User: The target is an anti-sigma factor antagonist: MFEVAVVDTGETVLLRVCGELDICTAAQLDQVLAPLLSRPCELDLGEVSFTDSTGVNLLIRLQRRAASQGGTLRLVAVTRPVLRVLEITGTAGVLLLGPEPPSTRPGADPV
The starting minibinder is: QYPDPEAWFSGEEKEILKKLLKKHRPELKRFNADPKLDTEDLFNFLRKNEPGLSEDFSRRAAYFFNPGPEFNQ

This is the structural model for those sequences.
């Protein structure tokens, strides 16, 4: 099950994502985030157990779009499986750059 | 610029990727999580468990599901 919950505090927008971020689900996240990218957004991937190349590409594109619109997109939590993918693709430095590093969680049960 | 991995596949091939993802989700999650498993291991998994797929498609699919350093090129 893929879900995106939005919590707007007035100062920032927190997005909590559950499930898998992949070719089947990336468009849903894009649709939710697209109207918010001018604001300071925090993306919580602490319940995301899997990502593929589409998911990684989407995160990069969203972060670039946020910067172009005067907003930010900061990853506040990732799981170890997702962190590993970001590291081996060479995208972790770009996606995780910020004043506070994200918390790292063990992720969903790997089996 | 980062590549657009969806451009590596036709629309028909993307539907096959979605089916593979749904069918093999536990194994694909394991390939994400286990640092001892690499793209070649995933390619061999597909060759064994999806023999009807071409070798070329299976190799592109393996890189798609378990991307490596080449993604940043």
């Amino acid at each position: 099950m893929f879900e995106v919950a939005v919590v707007d505090t007035g100062e920032t927008v927190l997005l909590r994502v559950c499930g898998e971020l992949d070719i089947c689900t990336a468009a849903q996240l894009d649709q939710v985030l697209a109207p918010l990218l001018s604001r300071p957004c925090e993306l919580d991937l602490g319940e995301v157990s899997f990502t593929d190349s589409t998911g990684v590409n989407l995160l990069i594109r969203l972060q670039r779009r946020a910067a172009s619109q005067g907003g930010t997109l900061r990853l506040v939590a990732v799981t170890r499986p997702v962190l590993r993918v970001l590291e081996i693709t060479g995208t972790a430095g770009v996606l995780l750059l910020g004043p506070e590093p994200p918390s790292t969680r063990p992720g969903a049960d790997p089996v | 610029q980062y590549p657009d991995p969806e451009a590596w596949f036709s629309g028909e091939e993307k539907e096959i990727l979605k089916k593979l993802l749904k069918k093999h989700r536990p194994e694909l999650k394991r390939f994400n999580a286990d640092p001892k498993l690499d793209t070649e291991d995933l390619f061999n998994f597909l060759r064994k468990n999806e023999p009807g797929l071409s070798e070329d498609f299976s190799r592109r699919a393996a890189y798609f599901f378990n991307p490596g350093p080449e993604f940043n090129q």

Advisor: All structures and binding outcomes here are predicted, not measured.

User: Is binding impaired by Y2W+P67N in the binder?

Advisor: Yes, it is predicted to be severely impaired. W2 spreads onto target V56, T89 and T91, which binder F71 loses, suggesting that the rings compete. N67 trades proline's contact with target T89 for hydrogen bonds to T51 and S53. The starting design remains the reference.

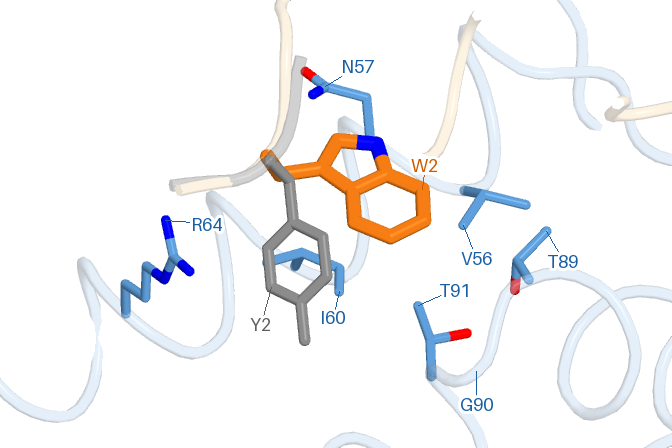
Y2W near target V56, I60 and T91, with the old side chain gray, the new one orange and target residues blue. These views use one predicted model apiece and draw its polar contacts as dashes; the text counts only contacts that most of the models share.

User: Is F31L+F71Y likely to gain or lose affinity?

Advisor: Likely to lose it. Position 31 gives up its backbone hydrogen bond to target R84. Y71, with its added hydroxyl, keeps target V56, T89 and T91 but leaves S53 and N57. Binder N32 also loses its hydrogen bond to the target's T51 backbone.

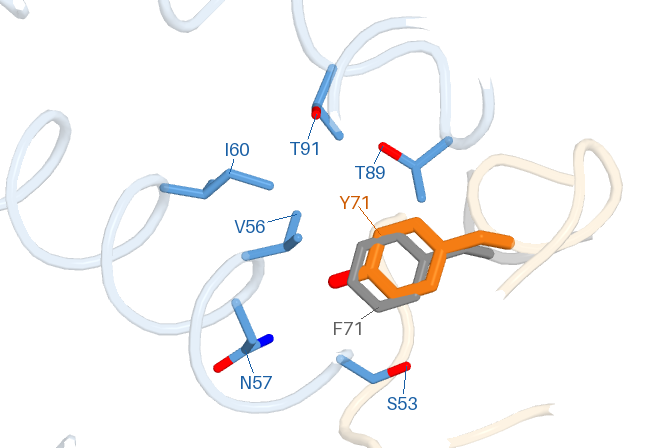
F71Y among target V56, N57, T89 and T91.

User: Is P3I+N32Q expected to enhance or reduce affinity?

Advisor: Expected to enhance it, so this becomes the reference. Q32, in helix 1, keeps asparagine's hydrogen bonds to target T51 and R84 and, being longer, also reaches P81. I3 loses a backbone hydrogen bond to target N57. The longer amide may fit better, but neither mutation is tested alone.

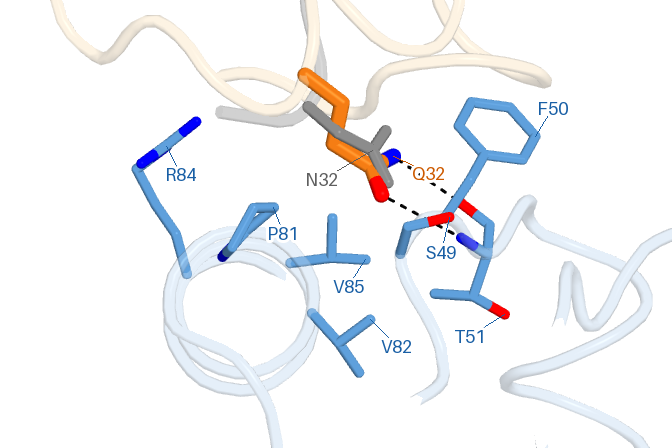
N32Q beside target F50, T51, P81 and V85.

User: Is F64K+N72V predicted to improve on that reference?

Advisor: No, it is a predicted step backward. K64, in helix 3, keeps the backbone pairing with target S53 and forms a salt bridge to D52, but lacks the ring's broad packing across D52 to T54. V72 exchanges a hydrogen bond to the target's I88 backbone for contact with T89.

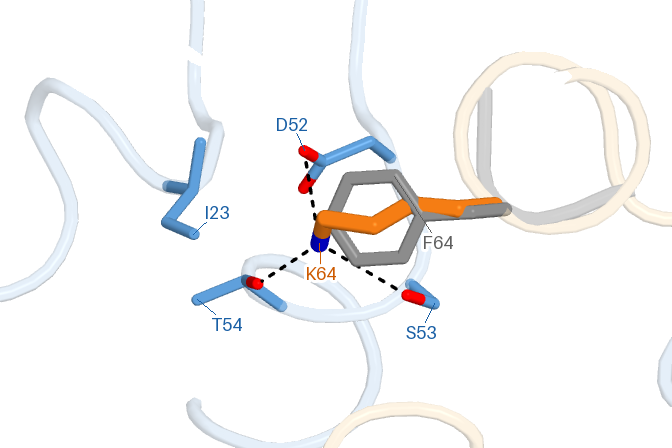
F64K against target I23, D52, S53 and T54.

User: Does K18L+Q32Y impair binding?

Advisor: Yes, the prediction is far worse. In the reference, K18 lies against target I23 and C24, and Q32 hydrogen-bonds to target T51. The variant cannot be placed reliably, so there are no new contacts to explain the loss.

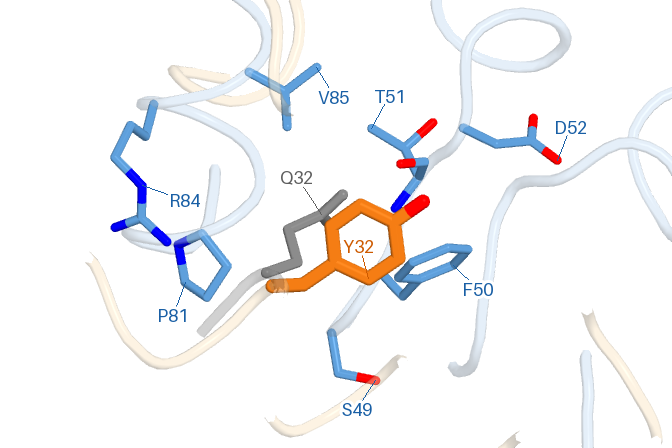
Q32Y laid onto the reference's pose, near target F50, T51 and V85.

User: Assess whether Q1E+R25K is likely to gain or lose affinity.

Advisor: Likely neither; affinity probably holds. K25 preserves arginine's salt bridges to target E20 and D22, suggesting that either positive side chain suits this acidic patch. Position 1 goes from grazing target T89 to having no lasting contact. The reference is unchanged.

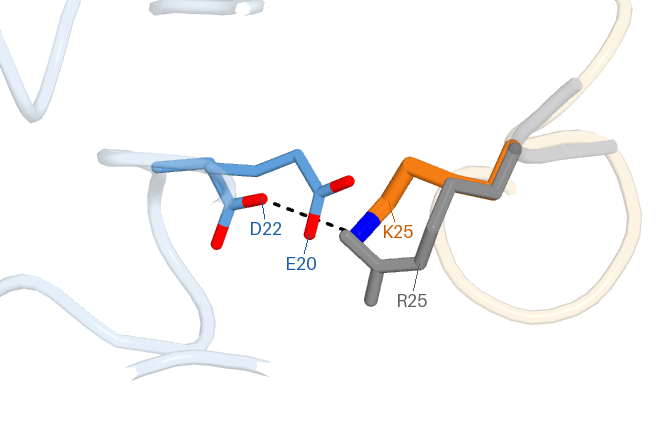
R25K facing target E20 and D22.

User: Should I expect K18F+P67F to raise or lower affinity?

Advisor: Expect it to be lower. F18 keeps target C24 but loses I23, as does binder L17 in the case of I23. F67 adds target D52, S53 and V56 to proline's contacts with V85 and T89, so covering more surface is no guarantee of improvement.

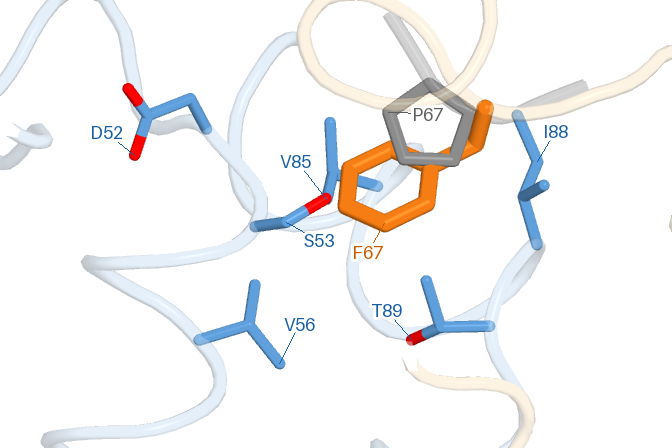
P67F among target D52, V56, V85 and T89.

User: Would Q32I+F65L be an improvement on the reference?

Advisor: No, it is predicted to be worse. I32 still rests against target F50, P81 and V85, but has no side-chain amide to bond with the T51 backbone, a plausible cost. Position 65 only brushes the target with either side chain.

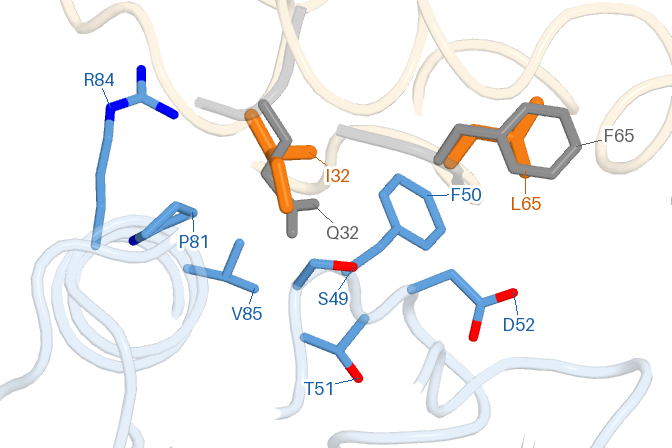
Q32I+F65L near target F50, T51, D52 and V85.

User: Is binding weakened by L21H+K29H?

Advisor: Yes, modelled binding falls sharply. H21 replaces leucine's packing against target D22, C24 and F50 with hydrogen bonds to E20 and D22. H29 loses lysine's salt bridge to target E20, and binder R25 loses its bridge to target D22. Mostly neutral histidine seems a poor substitute for these hydrophobic and charged side chains.

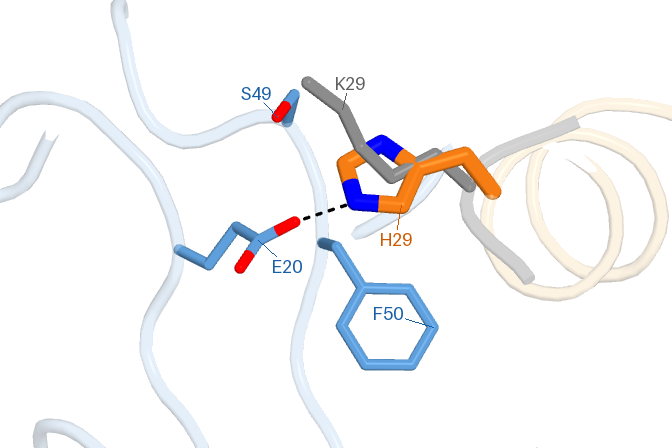
K29H beside target E20, S49 and F50.

User: Is D34Q+F65R likely to gain affinity or lose it?

Advisor: Likely to lose a great deal. In the reference, D34 only skims target R84, and F65 skims target F50, T51 and D52. No dependable bound arrangement emerges for the variant, and those light contacts do not explain why.

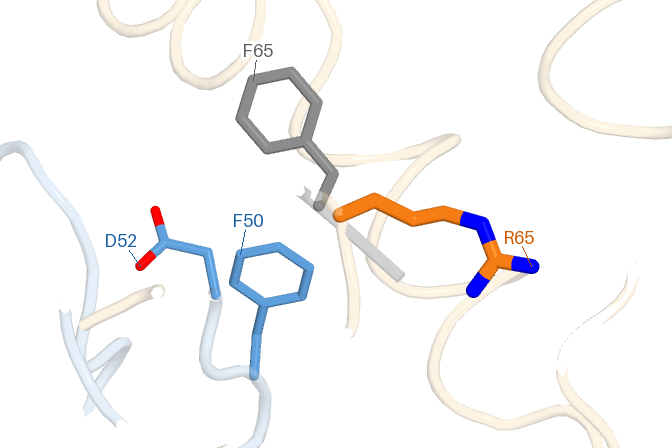
F65R laid onto the reference's pose, near target F50 and D52.

User: Is P5L+F45Y expected to be affinity-enhancing or affinity-reducing?

Advisor: Expected to be enhancing, and both mutations join the reference. L5 touches target S53 as proline does, while position 45, in helix 2, makes no consistent contact either way. The benefit may be indirect: binder A33, P69 and F71 gain contacts with target P81, I88 and V56, respectively.

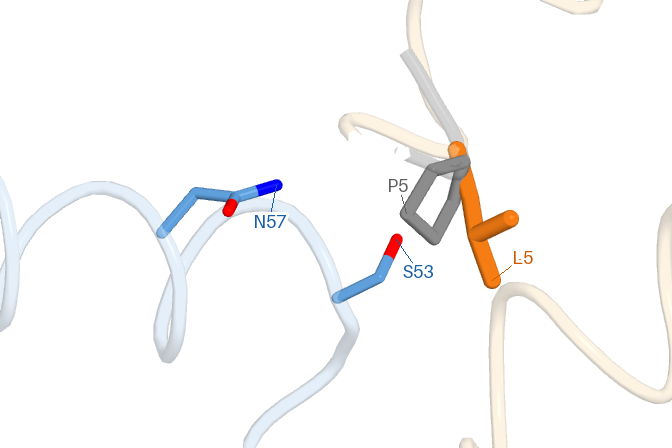
P5L near target S53 and N57.

User: Is A7S+P35E predicted to beat this reference?

Advisor: No, the predictions are roughly equal, so neither mutation is kept. Loop position 35 swaps a glancing contact with target R84 for a salt bridge to R80, while position 7 stays unengaged. The new charge pair may barely repay the cost of shedding water.

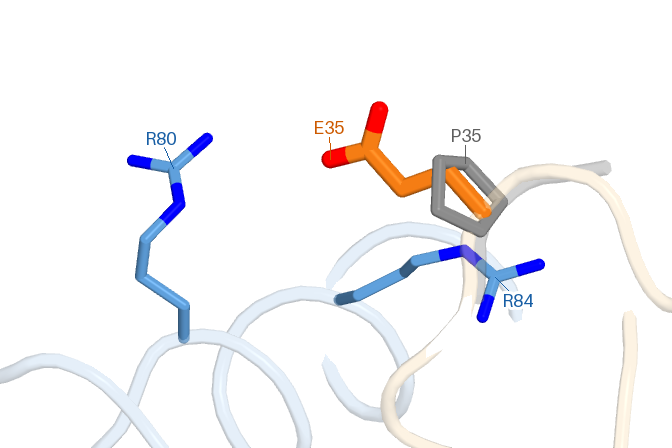
P35E near target R80 and R84.

User: Is binding impaired by K14L+P69A?

Advisor: Yes, it is predicted to be. L14 meets target I23 as lysine does, but the smaller A69 nearly loses target I88. Binder F71 also leaves target V56 and N57, which suggests a less well seated C-terminal loop.

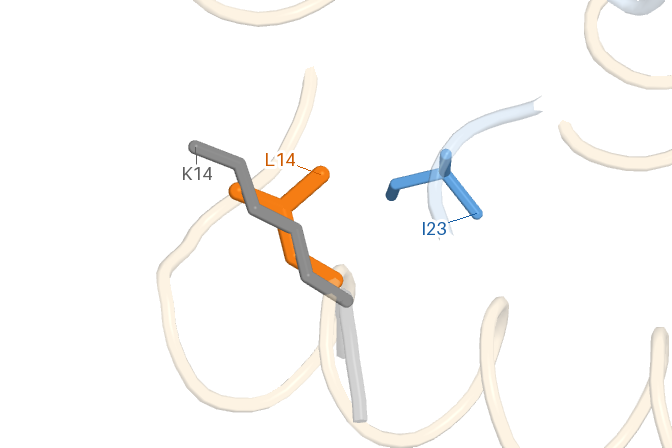
K14L next to target I23.

User: Assess whether D4S+L28Y is likely to gain or lose affinity.

Advisor: Likely to lose heavily. S4 drops aspartate's hydrogen bond to target N57, while Y28 retains leucine's contact with target F50. Binder Y2 shifts from target I60 onto V56 and N57, both of which binder F71 loses, echoing the rearrangement with Y2W+P67N.

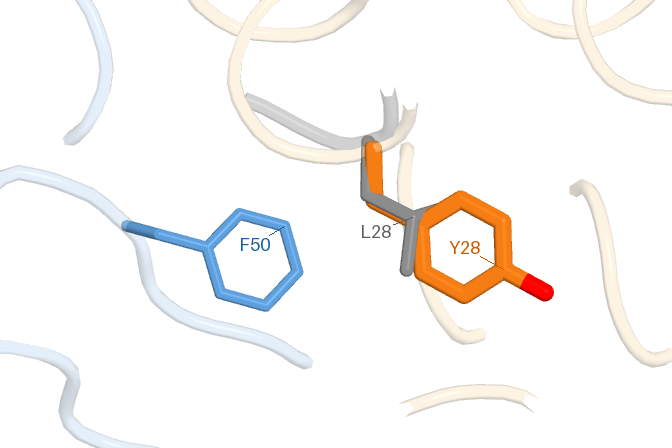
L28Y against target F50.

User: Is P35E+N66F expected to enhance affinity or reduce it?

Advisor: Expected to enhance it, making this the reference. E35 again pairs with target R80, and F66 reaches hydrophobic target V85, where asparagine has no stable contact. Binder F31 and D34 gain backbone hydrogen bonds to target R84. The neutral result for A7S+P35E hints that F66 matters, though no variant isolates it.

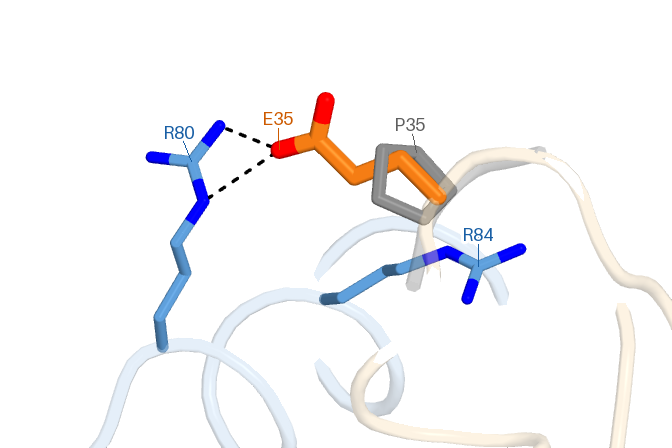
P35E with target R80 and R84.

User: Does Q32W+F64N improve on the reference?

Advisor: No, it is predicted to be a large step backward. W32 stays against target F50 and V85 but loses the hydrogen bonds to T51 and R84. N64 bonds to target D52 and T54 while giving up the ring's packing, including against I23. Binder F66 also parts from target V85.

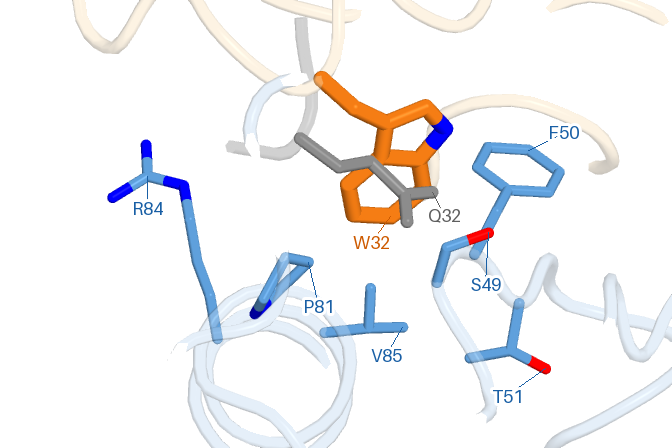
Q32W beside target F50, T51, R84 and V85.

User: Does I3F+D4N impair binding?

Advisor: Yes, computed binding is weaker. In this reference I3 makes a backbone hydrogen bond to target N57, which F3 loses, and N4 loses aspartate's faint contact there. Binder L5 and E6 also release target S53, I23 and T54, suggesting that the N-terminal loop loosens.

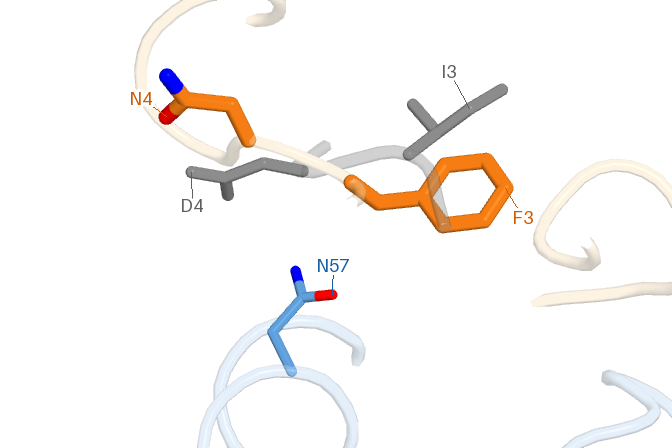
I3F+D4N near target N57.

User: Is L28F+F66L likely to gain or lose affinity?

Advisor: Likely to lose it. F28 still meets target F50, but L66 loses target V85 and only grazes R84. Binder L21 also leaves target C24. Leucine may lack the reach needed at 66, although the bulkier residue at 28 could contribute.

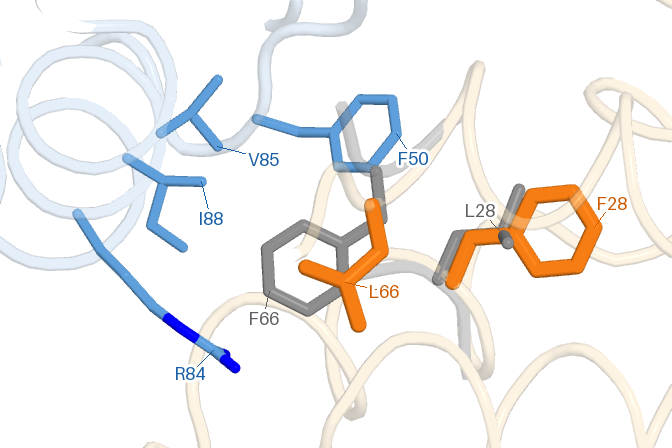
L28F+F66L near target F50, R84 and V85.

User: Which design is best overall?

Advisor: The one carrying P3I+P5L+N32Q+P35E+F45Y+N66F, which is predicted to bind far better than the start and has a confidently modelled interface: QYIDLEAWFSGEEKEILKKLLKKHRPELKRFQADEKLDTEDLFNYLRKNEPGLSEDFSRRAAYFFFPGPEFNQ

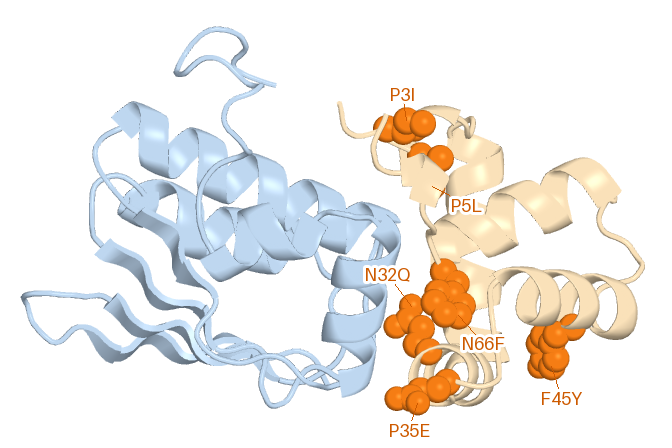
The final complex, with the target pale blue, the binder pale orange and side chains that differ from the start as orange spheres.

User: What does this target want from a binder?

Advisor: Along helix 1, the predictions favor positive side chains at 25 and 29 facing target E20 and D22, with arginine or lysine acceptable at 25. They favor leucines at 21 and 28 against target F50, lysines at 14 and 18 along target I23, and glutamine at 32 bonding to the target's T51 backbone.

Further along, they favor phenylalanine at 64 over target I23 and D52 to T54, at 66 on target V85, and at 71 by target V56, T89 and T91, with prolines at 67 and 69. Binder backbone groups around positions 31 to 37 hold target R84.

They disfavor aromatic or branched hydrophobic residues at 32, rings at 28, polar replacements for F64 and N-terminal changes that displace F71. Since the mutations come in pairs, these preferences are inferences, but added hydrogen bonds and salt bridges repeatedly fail to rescue variants that give up existing packing.